Designing a minibinder against MraZ

The target is the transcriptional regulator MraZ from Verrucomicrobiota, or possibly one domain of it. The site spans several helices, neighbouring strands and loops, and the 80-residue binder lays two helices across it. Nothing here is measured: all structures are computed, and every verdict on binding comes from scoring a predicted interface.

Target sequence: MPGLVVKADSMSPFMGEYRHRLEQNRVTLPGRWRQATTTKAFVLALWPVGVDQHLLALPPGWWAKLLSKTSEGELTDDELAATERVLGGSVAWVELDNAGRLALPEHMVSRAGIAGEVVLVGRLDKFELWEPQRYAEVLQESRKIASSVLKRLKI

Starting binder: DDDDDDEAAREFRRRIRRLFQKFFLIMLILIIAFIQASRNGSPSPDTFKSFLEAVKEVFEAFFKILRKIIEEYRRKRREQ

The predicted pose of the binder on its target:
Amino acid sequence: MPGLVVKADSMSPFMGEYRHRLEQNRVTLPGRWRQATTTKAFVLALWPVGVDQHLLALPPGWWAKLLSKTSEGELTDDELAATERVLGGSVAWVELDNAGRLALPEHMVSRAGIAGEVVLVGRLDKFELWEPQRYAEVLQESRKIASSVLKRLKI
Amino acid sequence: DDDDDDEAAREFRRRIRRLFQKFFLIMLILIIAFIQASRNGSPSPDTFKSFLEAVKEVFEAFFKILRKIIEEYRRKRREQ
């Protein structure tokens, strides 16, 4: 079936939560994710910038979408310089190997607090990588926020 | 005051500057990420192709947005 390819931007390929062992800074992506997209490369970022709470994996097409999003506010020269200083160690291009694994830069894994195991968290068009205990704590807070949001929207 | 002679012109200049700043940052992120991958060894052909596709898509989005900003500015000038 190699001739039938589903484009990533027509679907939400990254859904669900998966726990995997990190082996020599490599992690296997879920088969469902790999089957749902042709994308084999990502920009990996420490996120949020300056906080380094987790890793964020962004497919290449996401960046064009980001440019199109409404963002208000002009950056000063000082803000641009500060951002540039941080970016050099906070992003990396990563690629799936033939076994479906991502090789994560060691310094990014360390700064995100990840060792041994990692939780892969789908966010539809992108995904996150978390230290498991830290994610469990954030998820508790996220559930409270989500419940409140859905009640305000009468859903 | 000539700087205040055209609200539309001031808004146009602000939108253009914001677009270029955001475009610059996105391109910088992509370039830095690609350079990092190249330092760990020769980038694979798939890595290089994926990088070029991302760059192409960002340029396409940039020109689409730029055209839209120019067209909206021209429309506002005609209304005044």

Each design is compared with the parent sequence, meaning the best binder so far. Substitutions are always in the binder.

What happens with L25→V in the first helix and A61→F in the second?

Result: The pair is expected to hurt. In the parent sequence, L25 rests on target L80 and A61 on target A64. The new design cannot be placed reliably on the target. Phenylalanine may crowd a close approach between helices, but its effect cannot be separated from that of valine.

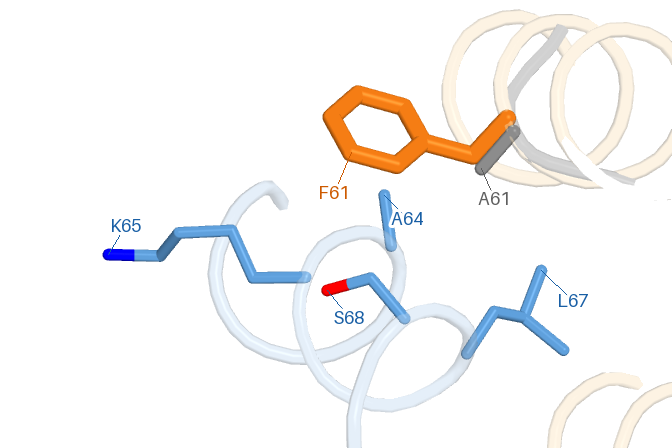
A61→F near target A64, K65, L67 and S68, with the old side chain gray, the new one orange and target residues blue. These views use one predicted model apiece and draw its polar contacts as dashes; the text follows the consensus of the predictions, so the two can differ.

What does L25→N do on its own?

Result: It is predicted to be beneficial and is carried forward. Position 25 trades packing against target L80 for a hydrogen bond to target E84, suggesting that an amide suits this acidic neighbourhood. Elsewhere, contacts with target G73 and E74 give way to others with K40 and A41, so the gain may not be purely local.

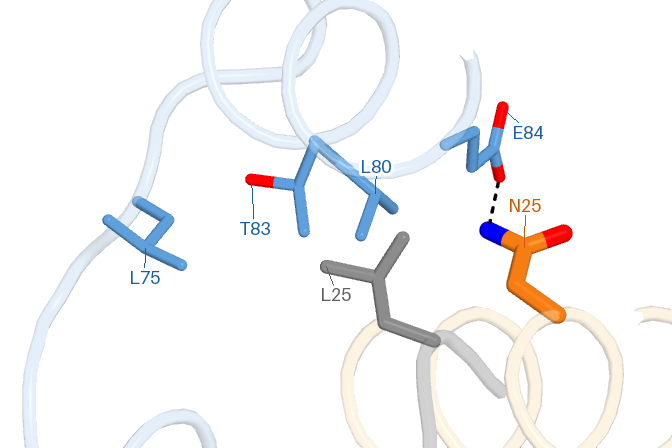
L25→N beside target L75, L80, T83 and E84.

How does S50→A, in the second helix, compare?

Result: This design is superior by the score and becomes the parent sequence. Serine hydrogen-bonds to the backbone of target A41 and lies against A41 and W93. Alanine gives up the bond but keeps both packing contacts. A small nonpolar group probably suits this spot better than a hydroxyl, which is costly to remove from water.

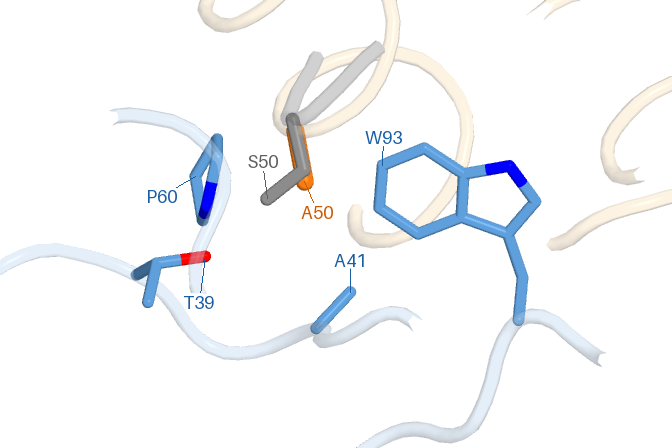
S50→A among target T39, A41, P60 and W93.

What if E53→M and E57→Q remove two negative charges from the second helix?

Result: The combination is predicted to be neutral and is not kept. Methionine touches target P60 as glutamate does, and position 57 still only grazes target P60, G61 and A64. A salt bridge appears between binder K68 and target E72, with no net benefit.

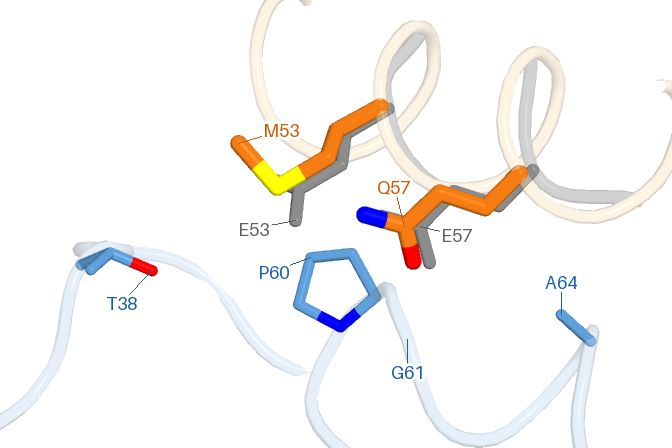
E53→M and E57→Q near target T38, P60, G61 and A64.

Does S44→N, in the loop between the helices, make a difference?

Result: The design is level by the score, so serine stays. Its hydrogen bond to target E95 becomes a packing contact with asparagine, and binder T47 also settles against E95. The two arrangements appear about equally acceptable.

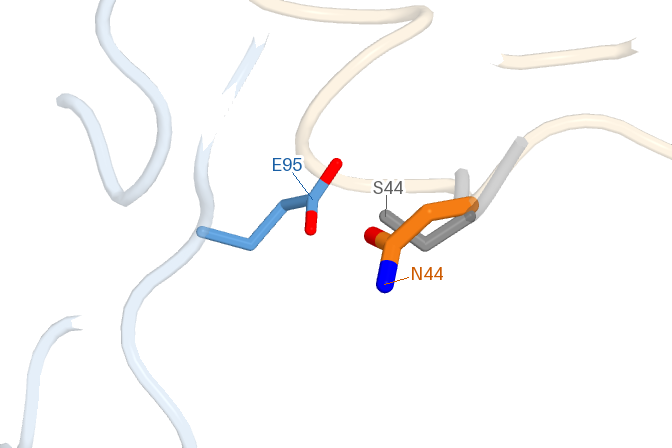
S44→N next to target E95.

What follows from combining A50→S with A54→L, one helical turn apart?

Result: Together they are predicted to be strongly deleterious. In the parent sequence, A50 meets target A41 and W93, and A54 meets target P60. No dependable arrangement emerges for the new complex. Serine restores a residue already seen to be less favorable, and leucine may be too large beside P60, though its share is not isolated.

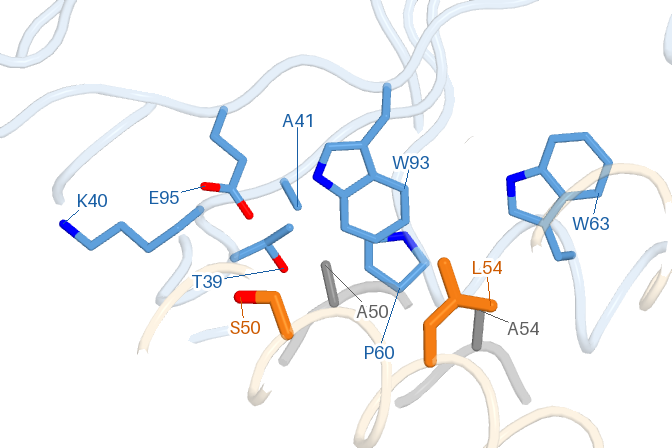
A50→S and A54→L with target A41, P60, W63 and W93.

How does the first helix respond to I26→V?

Result: The substitution is expected to hurt. Isoleucine reaches target W63, L66 and L67, whereas valine, one carbon smaller, keeps only W63. The likely cost is poorer coverage of this hydrophobic patch.

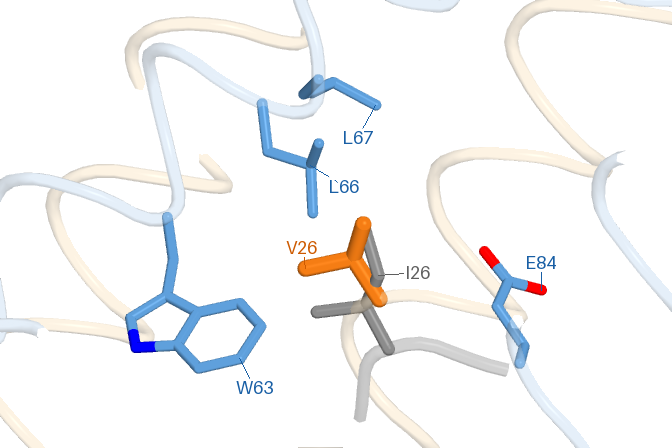
I26→V facing target W63, L66, L67 and E84.

What about I65→F, farther along the second helix?

Result: This design is inferior by the score. Isoleucine lies against target L67 and S71, while phenylalanine touches S68 instead. The rigid ring seems unable to reproduce the nonpolar contact with L67.

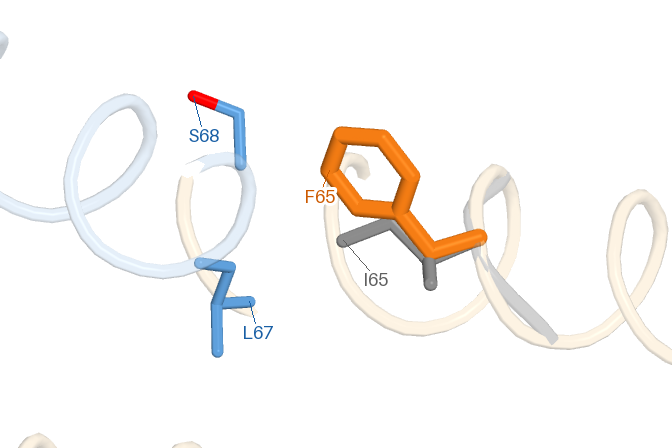
I65→F near target L67 and S68, with the old binder superimposed on the new pose.

What do R18→E and I26→M do together in the first helix?

Result: They are expected to hurt a great deal. Arginine forms a salt bridge with target D77 and a hydrogen bond to the backbone of target L75. Glutamate makes neither and may be repelled by D77. Methionine retains target W63, L66 and L67, while binder N25 loses target E84. The charge reversal is a plausible cause, but neither substitution is tested alone.

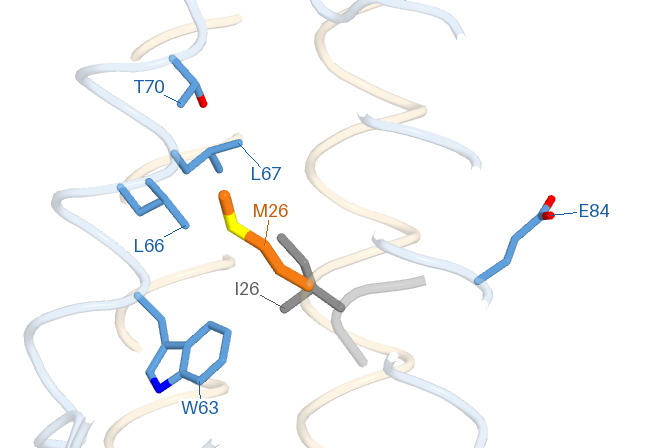
I26→M beside target W63, L66, L67 and T70.

What is the effect of V58→T, which puts a hydroxyl in place of a methyl group?

Result: It is predicted to be neutral, and valine stays. Valine sits against target W63 and A64, while threonine only brushes these and L67. The hydrogen bond from binder N25 to target E84 also disappears. The contacts do not explain why these losses are tolerated.

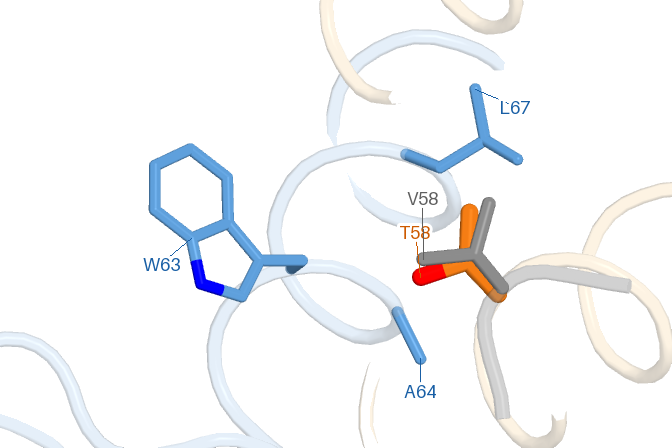
V58→T near target W63, A64 and L67.

How does L30→F fare in the first helix?

Result: The design is far inferior by the score. Leucine touches target W63, and phenylalanine adds V43 and W93. However, binder I26 loses target L66, and binder D46 loses target K40. The ring may shift the surrounding interface, so more contacts at one position need not mean a better fit.

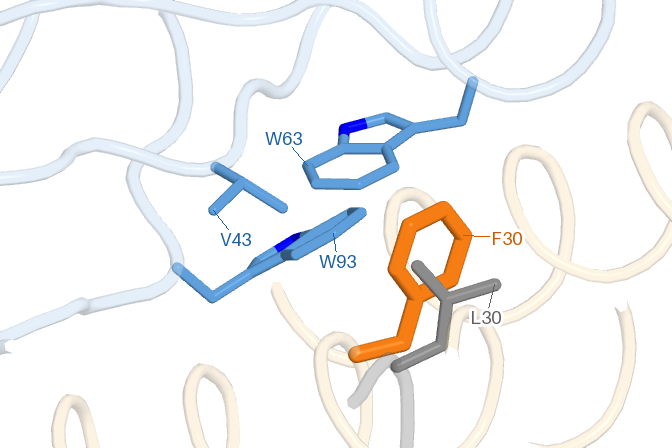
L30→F among target V43, W63 and W93.

What happens with A50→Q?

Result: Glutamine is predicted to be strongly deleterious. It keeps alanine's contact with target A41 but loses W93, and binder D46 and E53 part from target K40 and P60, respectively. A long polar side chain probably does not fit where the helix runs so close to the target.

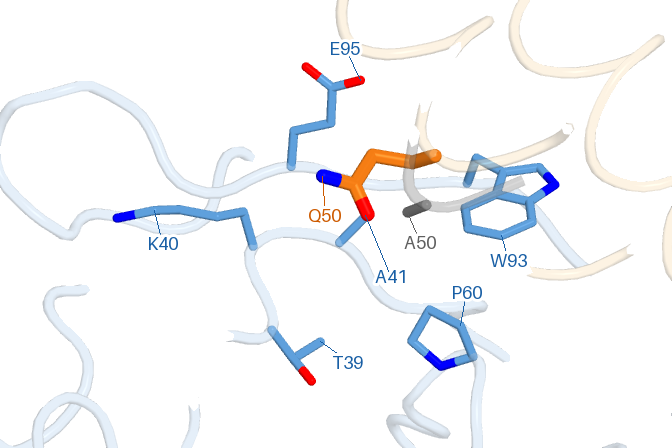
A50→Q with target K40, A41, P60 and W93.

Where do A33→E in the first helix and E57→T in the second lead?

Result: The pair is expected to hurt severely. In the parent sequence, A33 lightly touches target V91 and W93, and E57 skims target P60, G61 and A64. The new design has no reliable placement. Forcing a charge against a nonpolar surface could explain this, although threonine may contribute.

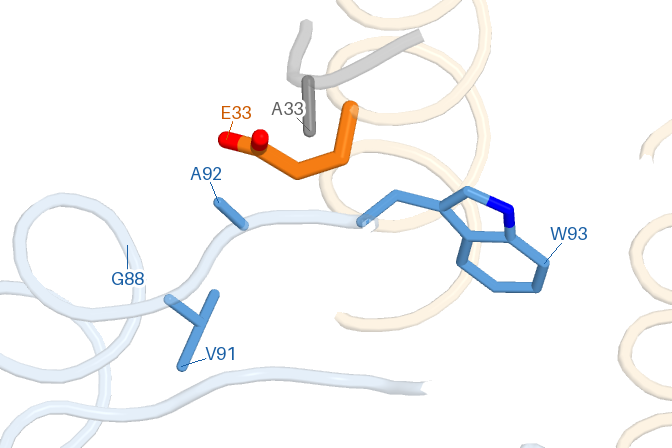
A33→E near target G88, V91, A92 and W93.

What comes of K22→N in the first helix with E57→L in the second?

Result: The pair is expected to help, and both substitutions enter the parent sequence. Lysine touches target T70 and L80 and forms a salt bridge with D77. Asparagine instead hydrogen-bonds to the backbone and side chain of target T70 and to S71, plausibly a good match between a short amide and two hydroxyl-bearing residues. Leucine at 57 makes only glancing contact, as glutamate does, and binder I65 gains target E72. Neither substitution can take sole credit.

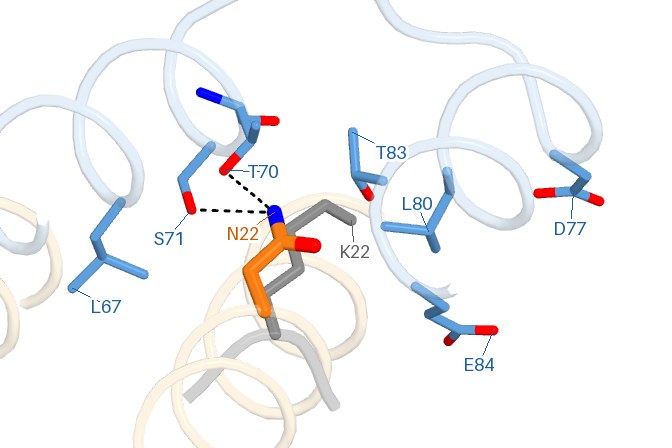
K22→N beside target T70, S71, D77 and L80.

Does K68→R, late in the second helix, change the picture?

Result: It is predicted to be neutral and is not adopted. Lysine scarcely reaches target E72, while arginine forms a salt bridge with it. Meanwhile, binder T47 loses a backbone hydrogen bond to target E95. The changes may cancel, or the bridge may simply be worth little.

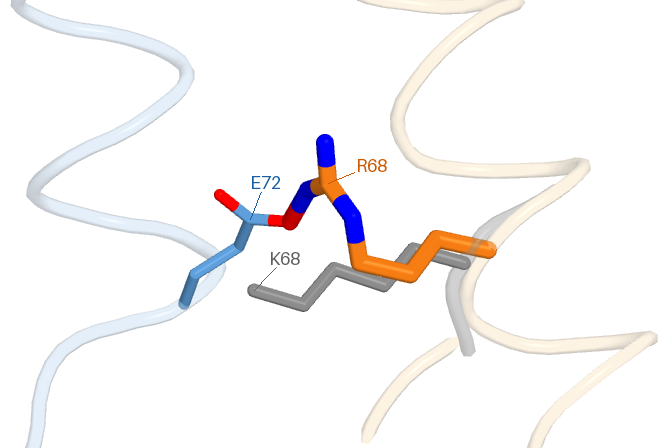
K68→R next to target E72.

How does a design with A50→R and K68→H compare?

Result: By the score, it is far inferior. Arginine exchanges alanine's packing against target A41 and W93 for contact with K40 and a salt bridge to E95. Histidine finds no lasting partner, and binder R18, N22 and S44 each lose a hydrogen bond. Disruptive bulk at 50 would agree with the glutamine design, though histidine's role is not separated.

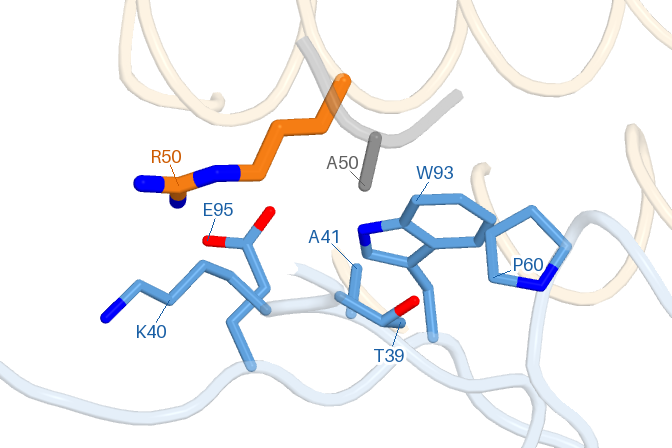
A50→R among target K40, A41, W93 and E95.

What does removing a methyl group with A54→G do?

Result: This is expected to hurt greatly. Alanine rests on target P60, which glycine hardly reaches, and binder I65 loses target E72. Glycine also tends to destabilize helices, so both lost packing and added flexibility may matter.

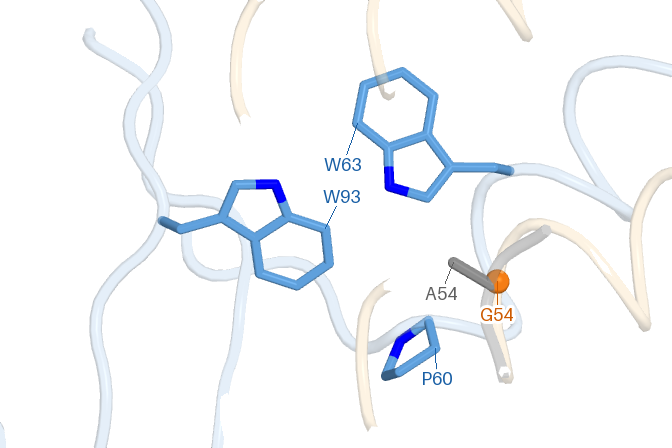
A54→G near target P60, W63 and W93.

What about I31→T in the first helix?

Result: The score is essentially unchanged, and isoleucine stays. Neither side chain keeps steady contact with the target, which probably explains the tolerance. Binder L30 gains target W93 while binder N25 loses target E84, again suggesting that this hydrogen bond is dispensable.

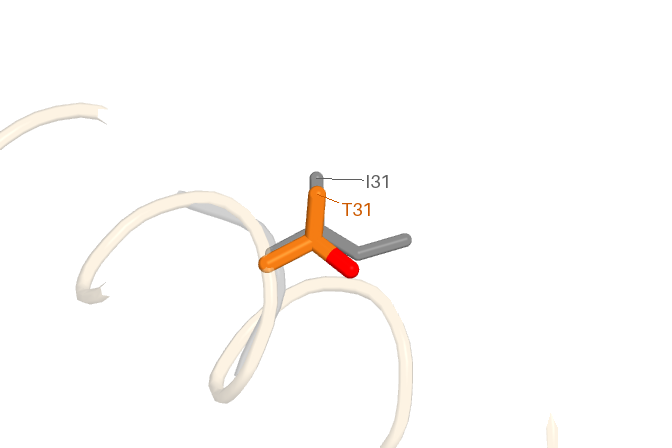
I31→T, with no target residue near enough to draw.

The best design overall carries K22→N, L25→N, S50→A and E57→L. It is far superior to the starting binder by the score, and its interface is predicted with confidence.

Final binder: DDDDDDEAAREFRRRIRRLFQNFFNIMLILIIAFIQASRNGSPSPDTFKAFLEAVKLVFEAFFKILRKIIEEYRRKRREQ

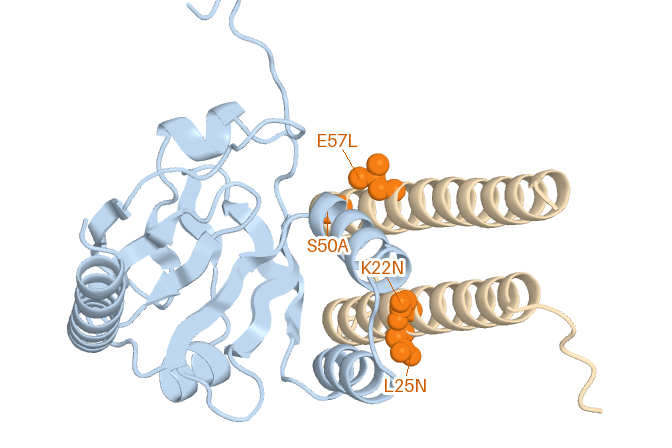
The final complex, with the target pale blue, the binder pale orange and the side chains changed from the start as orange spheres.

Against this target, the predictions favor a hydrophobic centre of closely fitted side chains. Binder L19, F23, I26, I29, L30, V58 and I65 cover the patch around target W63 and L67, while binder F51 meets target W93. Isoleucine is preferred to valine at 26, and the existing aliphatic residues to phenylalanine at 30 and 65. Alanine is favored at 50, against target A41 and W93, and at 54, against target P60.

Around that centre, the predictions favor matched polar groups: arginine at 18 for target D77, asparagine at 25 near target E84, and asparagine at 22 for target T70 and S71, the last tested only with leucine at 57. Binder S44 and T47 hydrogen-bond to target E95, although position 44 also accepts asparagine.

The predictions argue against larger or polar residues at 50 and glycine at 54. Less certainly, because the evidence comes from paired substitutions, they also disfavor bulk at 54 or 61 and negative charge at 18 or 33. An added salt bridge is not enough to improve predicted binding in these designs, and preserving the close fit of both helices appears to matter more.